# Designing a minibinder against a DUF4248 protein

The target is a DUF4248 domain-containing protein from Bacteroidaceae.

Target sequence: MKELIEEKKFEMRAYDKVELALLYCPGRSAESALKTLMRWIKQCQPLMQALGGIGYNVRRHRFLRQEVEQIVRHLGEP

Starting binder sequence: SPNYGMKLLQEALNGSEEEIIRYFYEAVEYARRERESREWRLFVYNLFIDLMREEGIDTSEYERYLQ

Here is the predicted structure of the unmutated complex.
């Protein structure tokens, strides 16, 4: 049984916002990471427009897969 | 691309003041070399300056790059 050399592989799926934030901002607290990711998203007008176009709900605590796709398209993979 | 600027910012997140400033200037040099748009520059530079503020770094010198 081969214990795996861990590959860094990002999965394109829905995430809790904190979960995705911690991928982008490793080594930070959940609160700090979330604030940082939300600032990055807010500062990227094309991303905000794309999210608005697919019905992004700022009050939901999850990003849907379509929303994660837009985030990665604009900000790159974590 | 936005991806490279975000990569530099990710490297800077847990850096010392000196490291954060160094990654910022690397982003500035990258933008000049690659002829990145004003929109790209403002996006990346604002995020670095926000990080500097959070870390207690005086941003006055670096805010010039937003002009």
């Amino acid at each position: 049984m081969k214990e795996l050399i861990e590959e860094k592989k990002f999965e394109m799926r829905a995430y809790d916002k904190v979960e995705l934030a911690l991928l982008y901002c490793p080594g930070r607290s959940a609160e700090s990471a979330l604030k940082t990711l939300m600032r990055w998203i807010k500062q990227c007008q094309p991303l905000m427009q794309a999210l608005g176009g697919i019905g992004y709900n700022v009050r939901r605590h999850r990003f849907l897969r379509q929303e994660v796709e837009q985030i990665v398209r604009h900000l790159g993979e974590p | 691309s936005p991806n490279y600027g975000m990569k530099l910012l990710q490297e800077a997140l847990n850096g010392s003041e000196e490291e954060i400033i160094r990654y910022f200037y690397e982003a500035v040099e990258y933008a000049r070399r690659e002829r990145e748009s004003r929109e790209w520059r403002l996006f990346v530079y604002n995020l670095f300056i926000d990080l500097m503020r959070e870390e207690g770094i005086d941003t006055s010198e670096y805010e010039r790059y937003l002009q």

Every structure and binding outcome here is a computed prediction, and none comes from measurement.

## Helix 1, its adjoining loop and helix 3

Q: If the binder adopts Lys7→Arg, is the change worth keeping for predicted binding?

A: Not especially; predicted binding barely moves relative to the parent, meaning the best design so far. Neither lysine nor arginine at this helix 1 position makes a lasting contact with the target. The starting design remains the parent.

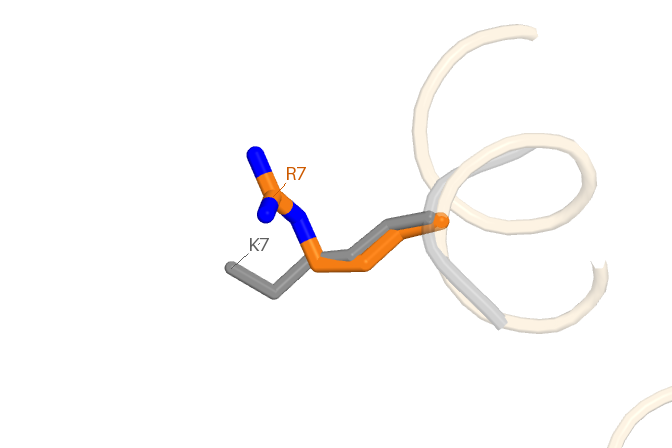
Binder Lys7→Arg, with the old side chain gray and the new one orange; target residues are blue in close-ups, but none is near enough to appear here. Throughout, dashed lines are the polar contacts of just the one model drawn; some don't hold up in repeat predictions, and the text doesn't count them.

Q: If the parent acquires Met6→Tyr/Glu39→Phe/Asn46→Tyr/Asp50→Glu, which way does predicted binding move?

A: Downward, most likely. In the parent, Met6 of helix 1 rests against target Trp40 and Leu75. On helix 3, Asp50 forms a salt bridge with target Arg39 and a hydrogen bond to Gln43, while binder Glu39 and Asn46 only graze the target. The variant has no reliably predicted bound position. Disturbing Met6 or Asp50 is a plausible cause, but no single change can be blamed.

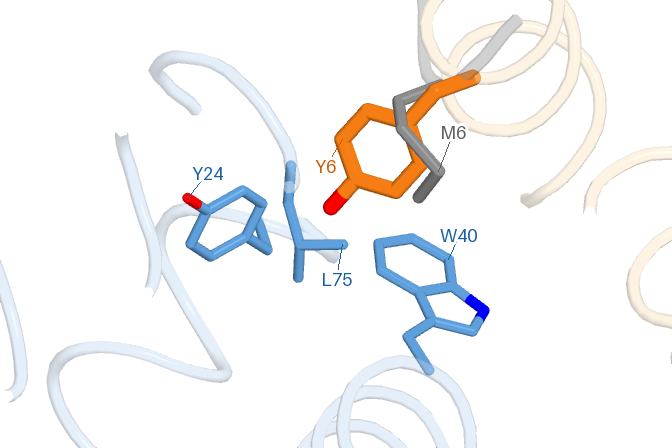
Binder Met6→Tyr, overlaid on the parent's pose, with target Tyr24, Trp40 and Leu75.

Q: Is Asn14→Leu tolerated without loss of predicted affinity?

A: No, predicted affinity falls. Binder Asn14, in the loop after helix 1, hydrogen-bonds to the backbone of target Pro26. Leucine is similar in size but lacks a polar group to make that bond, which may explain why the variant's placement becomes uncertain.

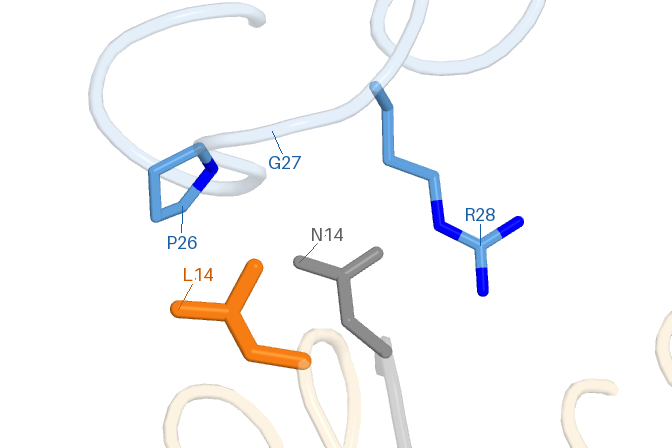
Binder Asn14→Leu with target Pro26, Gly27 and Arg28.

Q: Does Leu13→Pro undermine what the parent does well against the target?

A: Yes, modelled binding weakens. Binder Leu13, at the end of helix 1, lies against target Cys25, Arg28 and Trp40, and its backbone hydrogen-bonds to Arg28. No dependable complex emerges with proline, which has less reach and may distort the end of the helix.

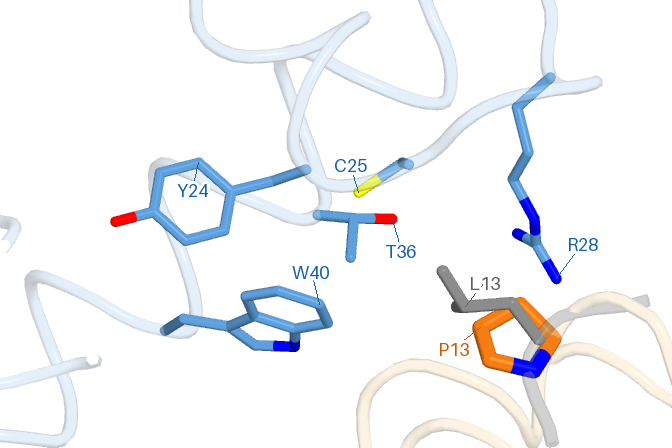
Binder Leu13→Pro, overlaid on the parent's pose, near target Cys25, Arg28 and Trp40.

Q: Is the Gln10→Met variant predicted to bind more tightly than the parent?

A: Yes, the prediction is for tighter binding. Binder Gln10 on helix 1 touches target Trp40 and hydrogen-bonds to the backbone of Tyr24. Methionine gives up that bond and nestles against target Tyr24, Trp40 and Pro78, suggesting that a flexible, nonpolar chain suits these rings better than an amide does. Although binder Leu47 loses contact with target Gln43, Met10 is carried forward.

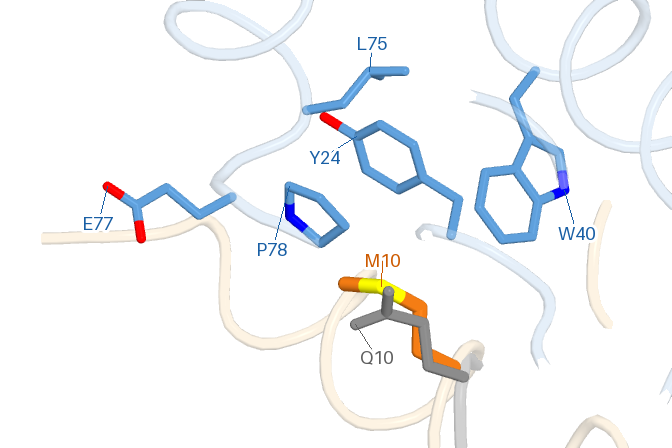
Binder Gln10→Met near target Tyr24, Trp40 and Pro78.

Q: Does Asn3→Pro leave predicted binding unchanged?

A: No, predicted binding rises greatly. Binder Asn3 has no consistent partner on the target, whereas proline leans on target Leu75. Proline is often well accommodated in the first turn of a helix, so it may steady the start of helix 1 while adding a nonpolar contact. This variant becomes the parent.

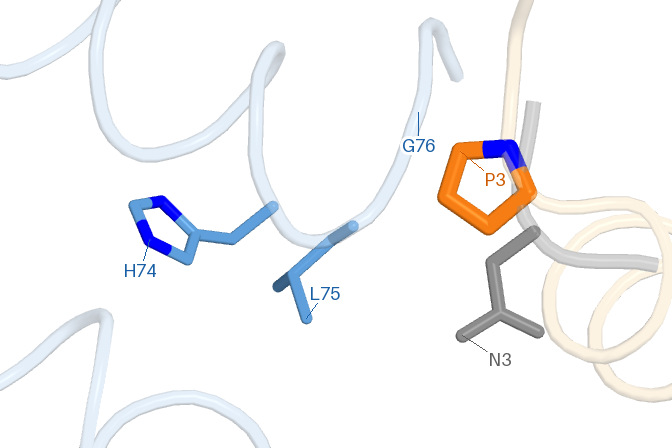
Binder Asn3→Pro with target His74, Leu75 and Gly76.

Q: Would Leu13→Glu be worth keeping for the sake of binding?

A: No, predicted binding declines steeply. In the current parent, Leu13 sits against target Cys25 and Trp40, with its backbone bonded to Arg28. The glutamate variant cannot be placed with confidence. Its charge might seem a match for that arginine, but the loss of leucine's nonpolar fit probably matters more.

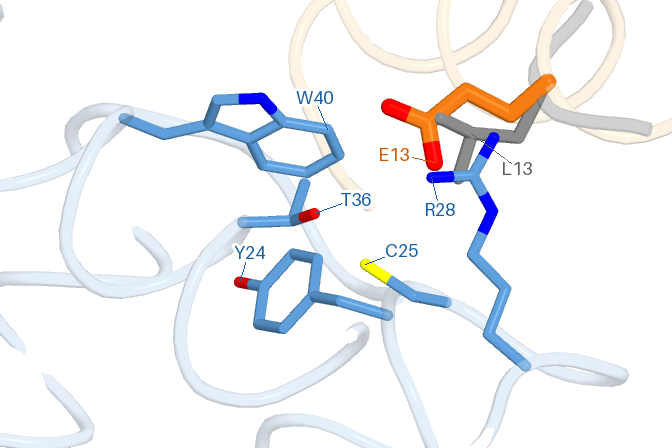
Binder Leu13→Glu, overlaid on the parent's pose, near target Cys25, Arg28 and Trp40.

Q: If the parent, now carrying Pro3 and Met10, acquires Lys7→Arg, which way does predicted binding move?

A: Upward, most likely. Binder Lys7 still has no stable contact, but arginine now hydrogen-bonds to the backbone of target Glu77. The same change makes little difference in the starting design, so Pro3 and Met10 may have seated helix 1 in a way that brings this partner within reach. Arg7 is kept.

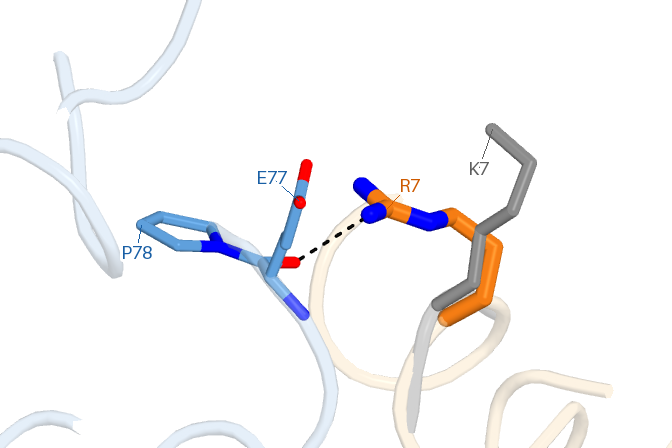
Binder Lys7→Arg with target Glu77 and Pro78.

## Around target Trp40

Q: Is Leu47→Tyr tolerated without loss of predicted affinity?

A: No, predicted affinity drops sharply. Binder Leu47 reaches from helix 3 to target Trp40, and the tyrosine variant yields no trustworthy bound arrangement. A large, rigid ring may not fit the space that branched leucine fills.

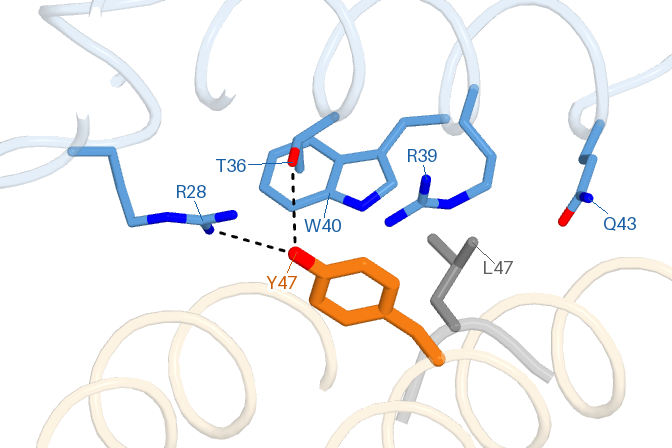
Binder Leu47→Tyr near target Arg39, Trp40 and Gln43.

Q: Does Met6→Gly undermine the parent's modelled hold on the target?

A: Yes, modelled binding suffers badly. Binder Met6 spans target Trp40 and Leu75, and with glycine the binder's position is unresolved. Glycine removes the side chain and also tends to loosen helices, and either effect could contribute.

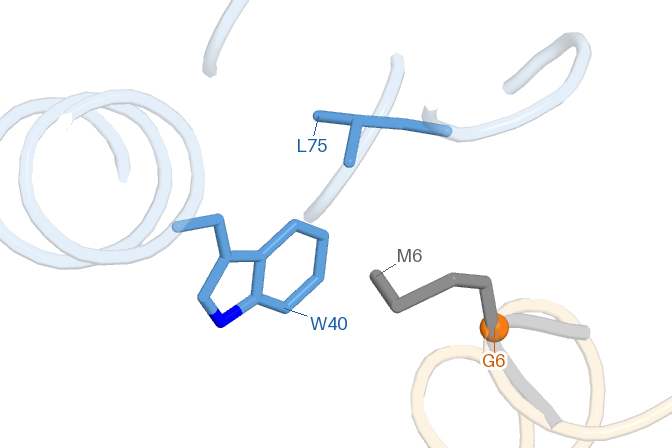
Binder Met6→Gly, overlaid on the parent's pose, with target Trp40 and Leu75.

Q: Is the Leu13→Ala variant expected to bind more tightly than the parent?

A: No, it is expected to bind far less tightly, and its placement is uncertain. Alanine favors helices and could in principle keep the backbone bond to target Arg28. The result therefore suggests that leucine's side chain, reaching target Cys25 and Trp40, is important in itself, which also fits the proline and glutamate variants.

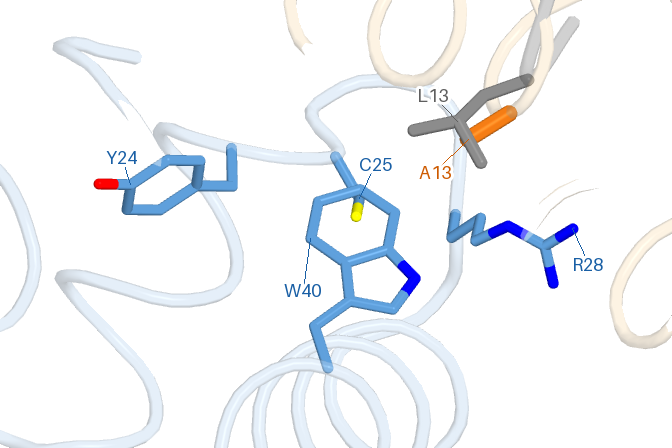
Binder Leu13→Ala with target Tyr24, Cys25, Arg28 and Trp40.

Q: Does Leu9→Phe leave computed binding unchanged?

A: No, computed binding goes down a long way. Binder Leu9 on helix 1 meets target Trp40, while the phenylalanine variant settles into no reliable pose. Both residues are hydrophobic, so size or shape is the likelier problem.

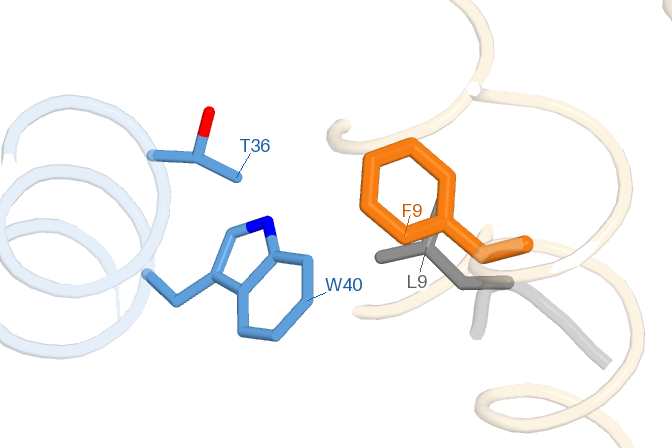
Binder Leu9→Phe with target Thr36 and Trp40.

Q: If Leu47→His is adopted, is it worth keeping?

A: No, predicted binding declines greatly. Where binder Leu47 touches target Trp40, histidine also reaches Arg39 and Gln43, hydrogen-bonding to the latter. Elsewhere, binder Phe43 gains contact with target Trp40, and binder Pro3 loses contact with target Gly76. These contacts do not explain so large a decline. Partly burying a polar ring may cost more than it gains.

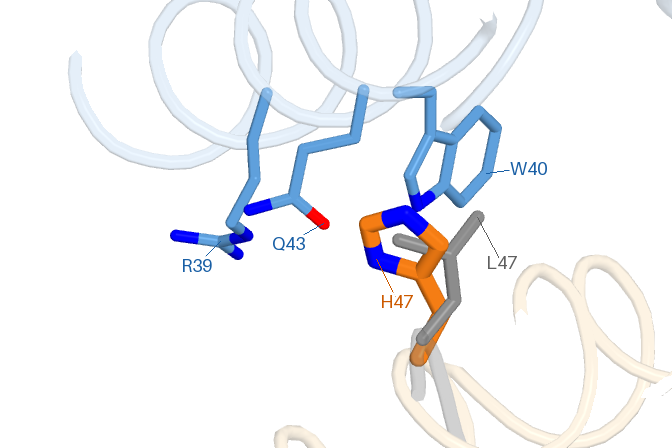
Binder Leu47→His with target Arg39, Trp40 and Gln43.

## The binder's N-terminus and the helix faces

Q: Suppose the parent acquires Ser1→Gly/Pro2→Ile/Glu11→Arg/Phe43→Tyr. Which way does predicted binding move?

A: Upward, most likely. At the start of helix 1, binder Ile2 adds a nonpolar contact with target Leu75 that Pro2 lacks. On helix 3, binder Tyr43 keeps phenylalanine's contacts with target Gln43 and Cys44, leaves Leu75, and hydrogen-bonds to the backbone of target Trp40, presumably through its hydroxyl. Binder Leu47 also gains contact with target Arg39.

Binder positions 1 and 11 have no lasting contact before or after. Ile2 and Tyr43 are thus plausible contributors, but neither is tested alone. All four changes are carried forward.

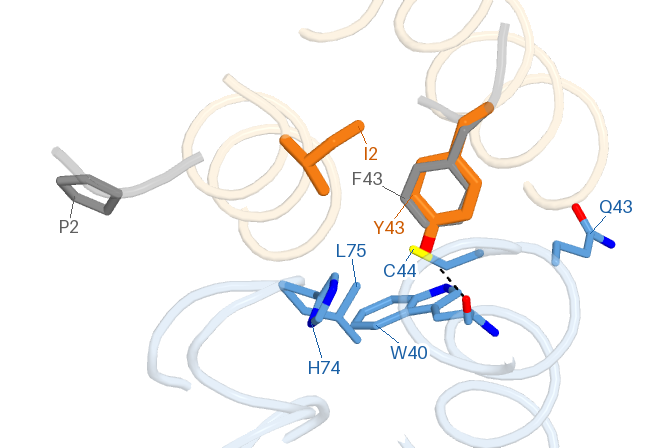
Binder Pro2→Ile/Phe43→Tyr with target Trp40, Gln43, Cys44, His74 and Leu75.

Q: Is Met6→Trp tolerated without loss of predicted affinity?

A: No, the predicted loss is large. Binder Met6 still lies across target Trp40 and Leu75, and tryptophan leaves the complex poorly defined. Taken with the glycine result, this suggests a space that needs filling but cannot take a bulky ring.

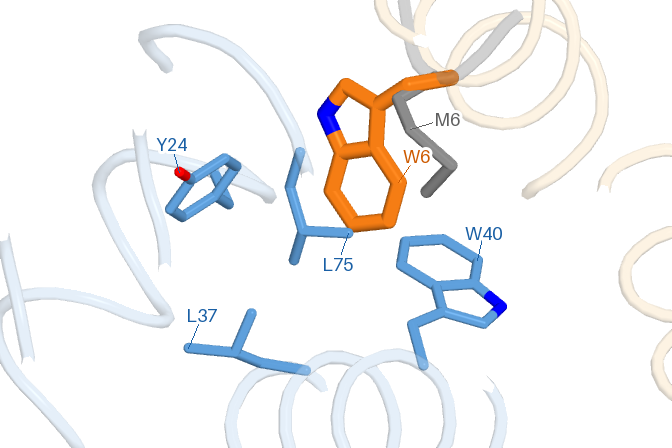
Binder Met6→Trp with target Tyr24, Leu37, Trp40 and Leu75.

Q: With Tyr43 in place, does Leu47→Tyr undermine what the parent does well?

A: Yes, modelled binding is again much weaker. Binder Leu47 now rests against target Arg39 as well as Trp40, and the tyrosine variant once more lacks a convincing pose. Together with the histidine result, this points to a preference for an aliphatic side chain over a ring.

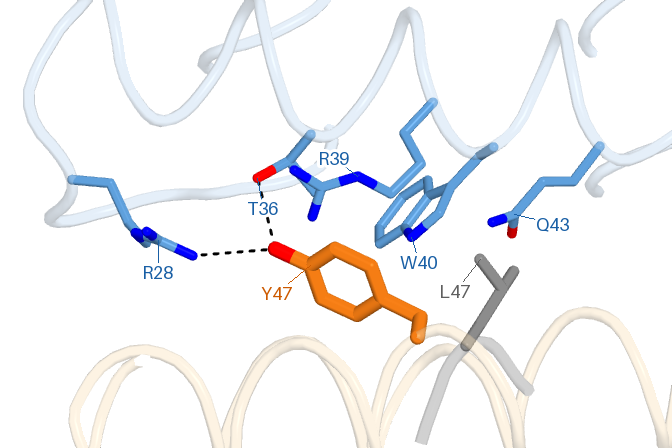
Binder Leu47→Tyr with target Arg28, Thr36, Arg39, Trp40 and Gln43.

## The whole interface

The best design overall carries Ser1→Gly/Pro2→Ile/Asn3→Pro/Lys7→Arg/Gln10→Met/Glu11→Arg/Phe43→Tyr. It is predicted to bind far better than the starting design, and its interface is modelled with confidence.

Final binder sequence: GIPYGMRLLMRALNGSEEEIIRYFYEAVEYARRERESREWRLYVYNLFIDLMREEGIDTSEYERYLQ

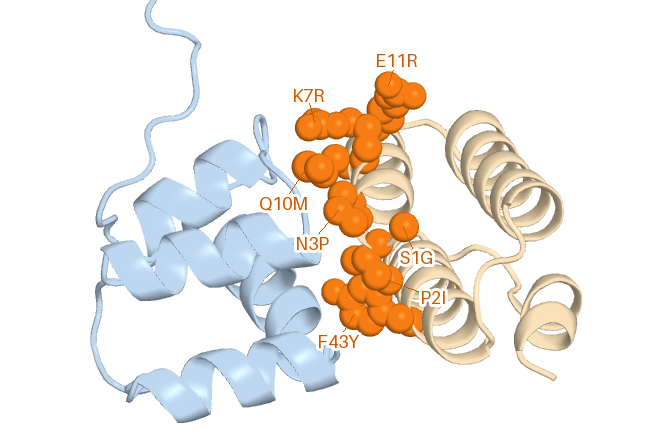
The final complex, with the target pale blue, the binder pale orange and the side chains that differ from the start as orange spheres.

The predictions favor a binder that surrounds target Trp40 with medium-sized, nonaromatic hydrophobic side chains: methionine at positions 6 and 10, and leucine at 9, 13 and 47. They also favor extending that surface to target Leu75 with proline at binder position 3. Binder Ile2 and Tyr43 are supported only as part of a combined change.

Around this core, the favored design offers hydrogen bonds to the target's backbone, from binder Arg7 to target Glu77, binder Asn14 to target Pro26, and binder Tyr43 to target Trp40. Asn14 also bonds to target Arg28. Acidic residues face the target's arginines: binder Asp50 touches Arg39, and binder Glu54 and Glu55 form salt bridges with Arg39 and Arg28 respectively, though no variant isolates their value.

The predictions disfavor aromatic rings at binder positions 6, 9 and 47, glycine at 6, proline, glutamate or alanine at 13, and leucine at 14. Near target Trp40, they appear to reward a close nonpolar fit over added bulk or extra polar contacts.